Engineer: The target is a PadR family transcriptional regulator from Edaphobacter bradus: MDSSVLDIFILSLLDRGHETTYDLQRQAGLSLGSTVPALRRLEAKRLITRQETFTPGSRPRNAFALTAAGRKLARNGWKPLLDSGRSDDDLEAVLRIAEMARANNAHPVEIKRFLAEASRTRLESAKVEAKAVAQKPQDYVTVRDRWSQARLQAEAKFLTDLADEYRKPTRRTR

The starting minibinder is: MPKFESLKEIDNEEHDMYDDIAEAYEENGGGDVAYYQRLADRAKRWFLRQVEAFLEENPEARGQ

Analyst: Nothing here was measured; every structure and effect on binding is a computer prediction.

Engineer: What does D19→E do to the binder?

Analyst: Computed binding goes up, making this the current lead. D19, in the binder's first helix, hydrogen-bonds to the backbone of target Y22. Glutamate keeps that bond and adds packing and a backbone hydrogen bond with target T21, so its longer reach probably helps.

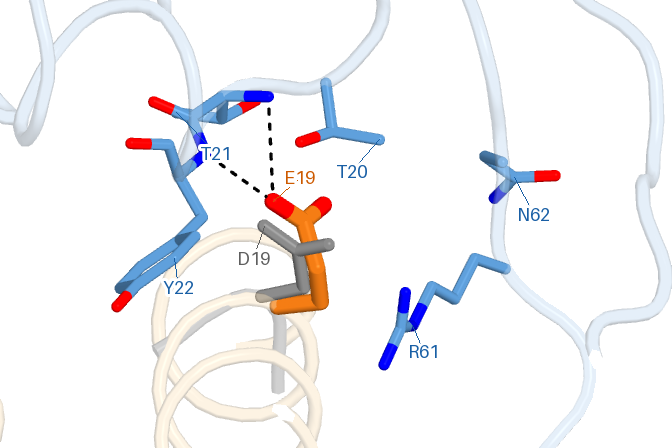
D19→E near target T21 and Y22, with the old side chain gray, the new one orange and target residues blue. In every panel, a dashed line is a polar contact in that particular model; the text goes by what most predictions agree on, which may be fewer bonds.

Engineer: How about D16→Y+Y18→T+A22→M+Q37→T?

Analyst: Computed binding drops sharply, with no reliable placement of the binder. In the current lead, D16 forms a salt bridge with target R61, Y18 lies against target T21, Y22, Q25 and L32, and A22 meets target T21. Losing the charge or the ring could hurt, but no mutation can be singled out.

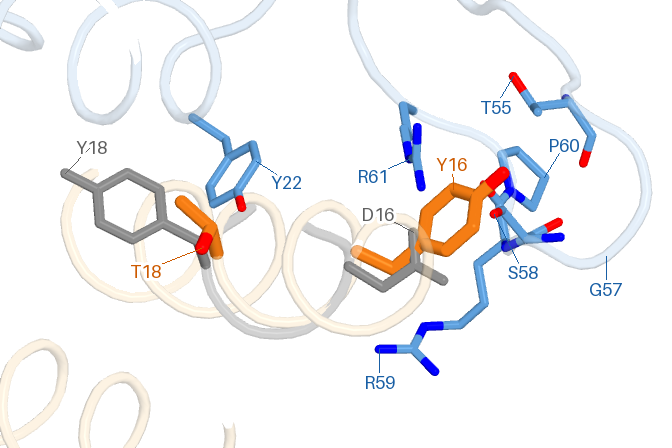
Y18→T and D16→Y overlaid on the earlier pose, near target Y22, R59 and R61.

Engineer: And Q37→M alone?

Analyst: It is far inferior by the score, and the pose becomes uncertain. Q37, in the second helix, only grazes target S31 and L32, which hardly explains such a loss.

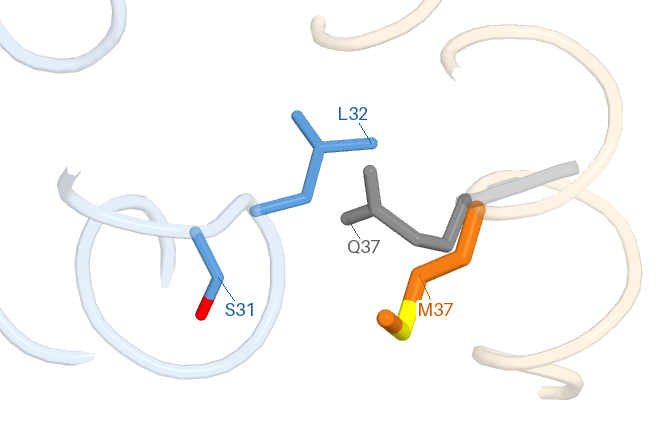
Q37→M overlaid on the earlier pose, beside target S31 and L32.

Engineer: What happens with E14→Y?

Analyst: Computed binding rises, and Y14 joins E19 in the current lead. E14, in the first helix, packs against and hydrogen-bonds to target Y22. Tyrosine keeps the packing and bonds to target Q25 instead. A ring with a polar tip seems to suit these neighbors.

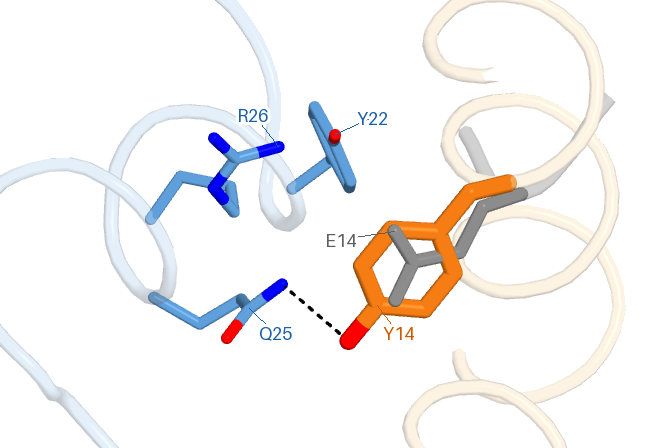
E14→Y beside target Y22, Q25 and R26.

Engineer: What about E56→A?

Analyst: The score is about level, so E56 stays. Neither side chain at this second-helix position holds a contact with the target.

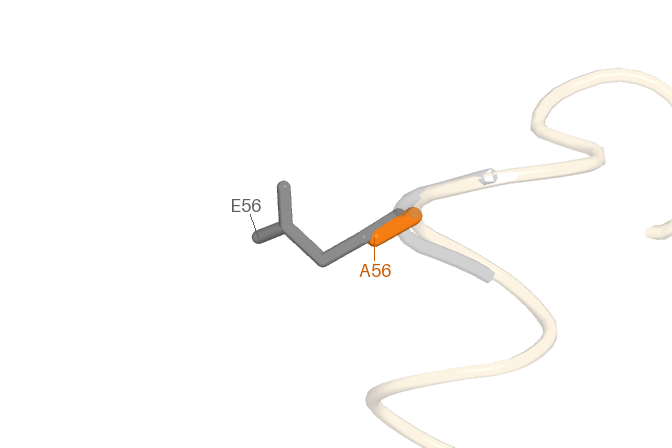
E56→A, with no target residue close enough to draw.

Engineer: And N28→A?

Analyst: Computed binding barely moves, and the mutation is set aside. Asparagine and alanine alike make no lasting target contact from this spot in the first helix.

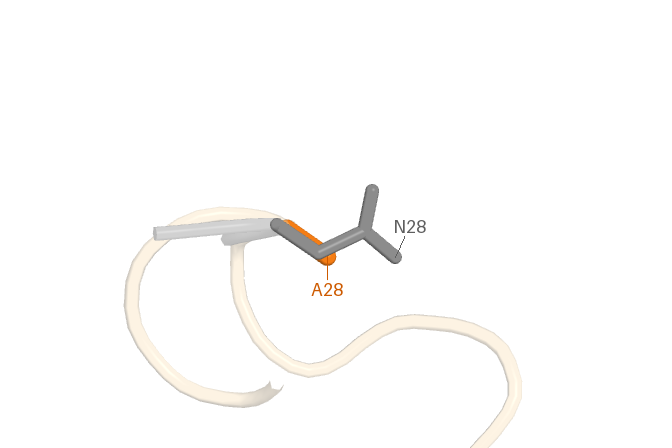
N28→A, with no target residue nearby.

Engineer: What does E13→T do?

Analyst: Computed binding holds steady, so E13 remains. Neither residue engages the target consistently. Binder E23 gains a salt bridge with target R59, without evident benefit.

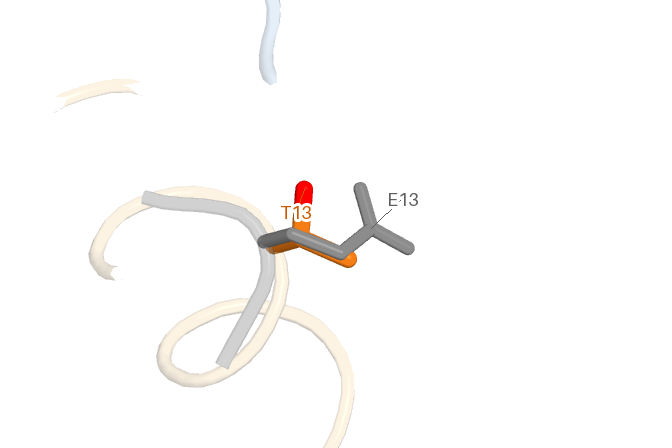
E13→T, with no target residue in view.

Engineer: How does E27→R fare?

Analyst: It roughly ties by the score and is not kept. The charge reverses, but neither side chain has a steady partner on the target.

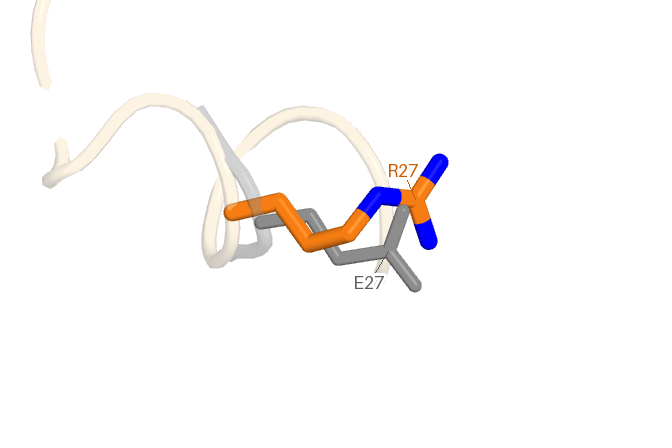
E27→R, with no target residue near enough to show.

Engineer: What about D11→N+Y18→R+E19→V+E26→D?

Analyst: Computed binding falls steeply, leaving no dependable pose. In the current lead, D11 pairs with target R26, and E26 with target R40 and R50. These mutations neutralize one acid, shorten the other, replace the Y18 ring with a positive charge and remove E19's hydrogen-bonding group. Any of that might contribute.

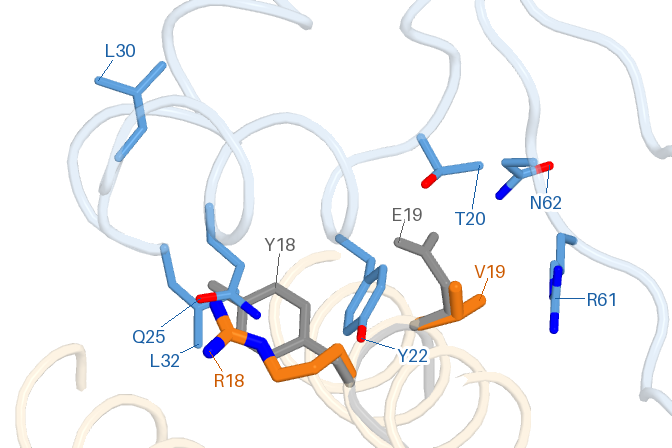
Y18→R and E19→V overlaid on the earlier pose, near target Y22, Q25 and L32.

Engineer: And Q37→K?

Analyst: By the score it is greatly inferior, with the binder's position unresolved. Both a nonpolar and a charged replacement now fare badly, though glutamine's faint contact with target S31 and L32 doesn't reveal why.

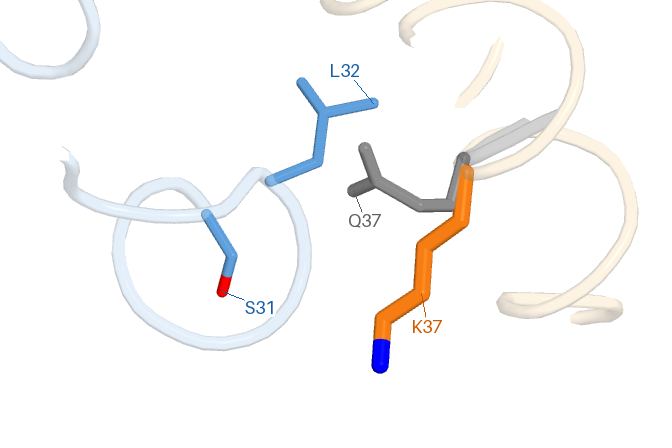
Q37→K overlaid on the earlier pose, next to target S31 and L32.

Engineer: What comes of Y14→H+D16→Q+D20→N+Y25→V?

Analyst: Computed binding goes down a long way. H14 hydrogen-bonds to target Y22 instead of Q25. The neutral Q16 and N20 lose the salt bridges to target R61 and R59, respectively. Y25 covers target L32 and V36, whereas valine reaches only V36. Lost charge pairing and thinner packing are both plausible causes.

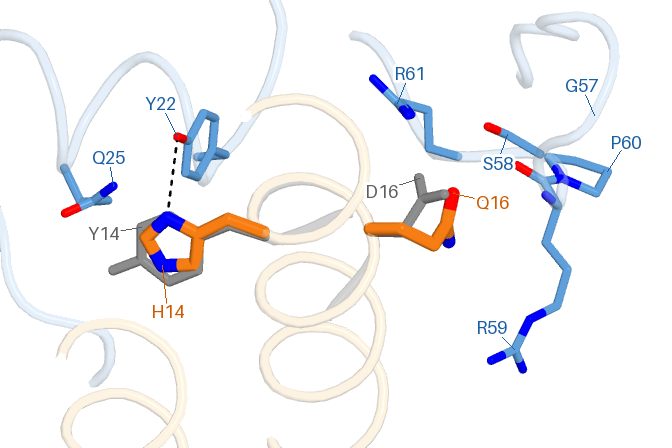
D16→Q and Y14→H near target Y22, Q25, R59 and R61.

Engineer: How about D11→G+D16→L+D20→K+Y25→E?

Analyst: This design is far inferior by the score, and no trustworthy pose emerges. It removes acids that pair with target R26, R61 and R59, and puts a charge where Y25 meets nonpolar side chains. Glycine may also loosen the helix, but these effects cannot be separated.

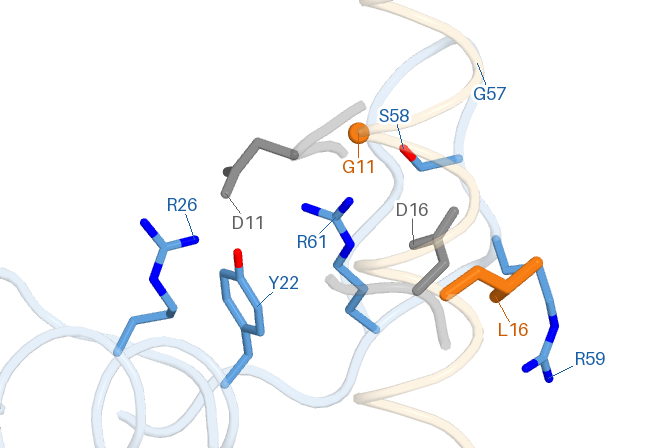
D16→L and D11→G overlaid on the earlier pose, near target R26, R59 and R61.

Engineer: And Y14→L+E19→R+E23→L+Y36→K?

Analyst: Computed binding plunges, and the binder's placement is unclear. Leucine cannot make Y14's hydrogen bond to target Q25, and arginine may fit poorly where E19 bonds to the target backbone. Binder E23 and Y36 only brush target N62 and L32, respectively, but as Q37 shows, that doesn't clear them.

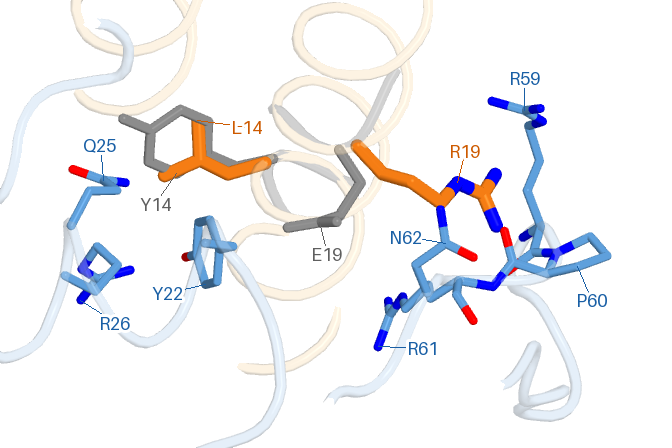
E19→R and Y14→L overlaid on the earlier pose, near target Y22, Q25 and R61.

Engineer: What does E19→D+E27→R+N28→A+G30→M give?

Analyst: It is superior by the score and becomes the current lead, with all four mutations carried forward. In the binder's loop, G30 has no steady contact, whereas methionine packs against target V36, P37 and R40. D19 gives up the contacts with target T21, R27 and A28 stay uninvolved, and binder E13 gains a salt bridge with target R59. Since R27 and A28 were each neutral and D19 was earlier inferior, the new nonpolar packing is a likely explanation, though no design isolates M30.

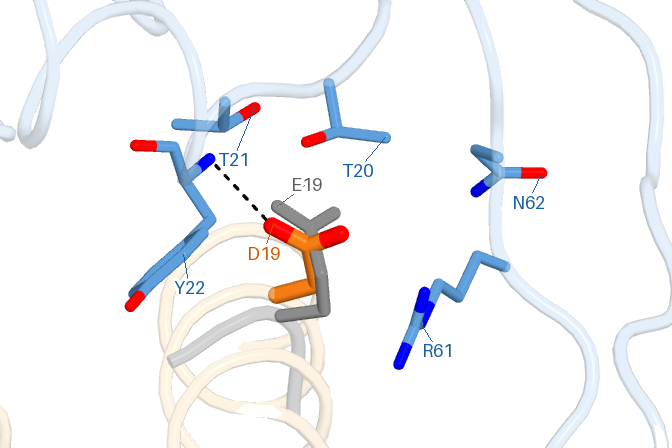
E19→D beside target T21 and Y22.

Engineer: What about Y18→F?

Analyst: Computed binding goes down, so tyrosine stays. Both rings pack against target T21, Y22, Q25 and L32. The hydroxyl apparently matters, but the contacts don't show how.

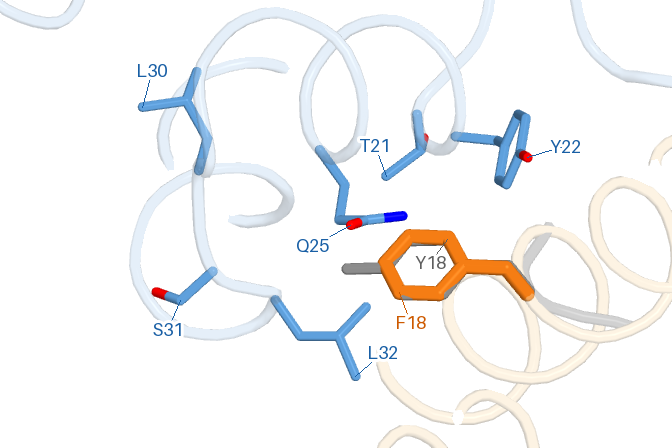
Y18→F among target T21, Y22, Q25 and L32.

Engineer: And D11→E+E13→R+Y25→S+E26→D?

Analyst: The design is much inferior by the score. E11 keeps the salt bridge to target R26, and D26 pairs with both target R40 and R50. However, R13 loses the bridge to target R59, S25 scarcely reaches target L32 and V36, and binder M30 loses its packing on target V36 and R40. Uncovering that nonpolar patch may be the main cost, though this is not tested separately.

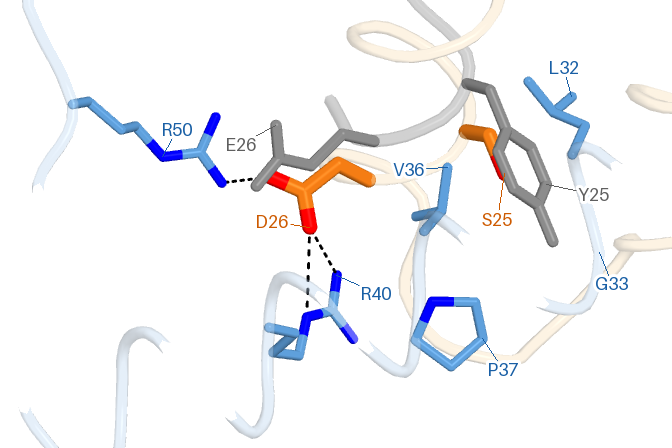
E26→D and Y25→S near target L32, V36, R40 and R50.

Engineer: How does Y14→F+H15→E+A22→V+E26→Y do?

Analyst: Computed binding declines heavily. F14 still packs on target Y22, and V22 adds contact with target V36. E15 gains a salt bridge to target R61 but loses histidine's hydrogen bond and packing with target T20. Y26 touches target R50 without glutamate's charge pairing. Binder Y18 also loses target L32, and D19 its backbone bond, suggesting a shifted fit that the new contacts cannot offset.

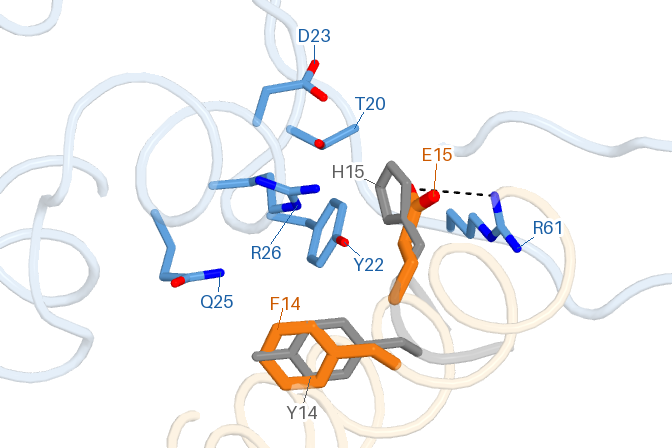
H15→E and Y14→F near target T20, Y22 and R61.

Engineer: Which design is best overall?

Analyst: The current lead, carrying E14→Y+E27→R+N28→A+G30→M, with position 19 back at aspartate. It is far superior to the start by the score, and its predicted interface is confident.

Its sequence is: MPKFESLKEIDNEYHDMYDDIAEAYERAGMGDVAYYQRLADRAKRWFLRQVEAFLEENPEARGQ

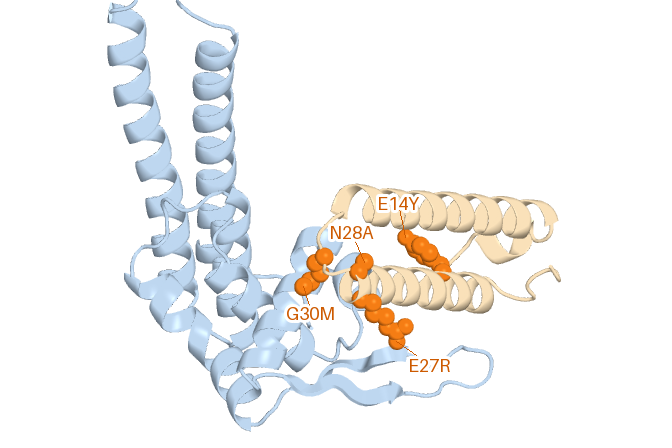
The final complex, with the target pale blue, the binder pale orange and side chains that differ from the start as orange spheres.

Engineer: What does this target want from a binder?

Analyst: The predictions favor a first helix that combines acids with aromatic packing. Binder D11 pairs with target R26, E13 and D20 with R59, D16 with R61, and E26 with R50. Binder Y14, H15 and Y18 gather around target Y22, with single mutations supporting tyrosine at 14 and 18. Position 19 suits an acid that bonds to the target backbone, with glutamate ahead in the direct comparison. Beyond the small A22, bulky Y25 and M30 cover the nonpolar patch around target V36.

The predictions also favor keeping binder Q37 rather than methionine or lysine, while single changes at 13, 27, 28 and 56 make little difference. Avoid stripping the acids that face target arginines or shrinking Y25, bearing in mind that those warnings come from combined mutations.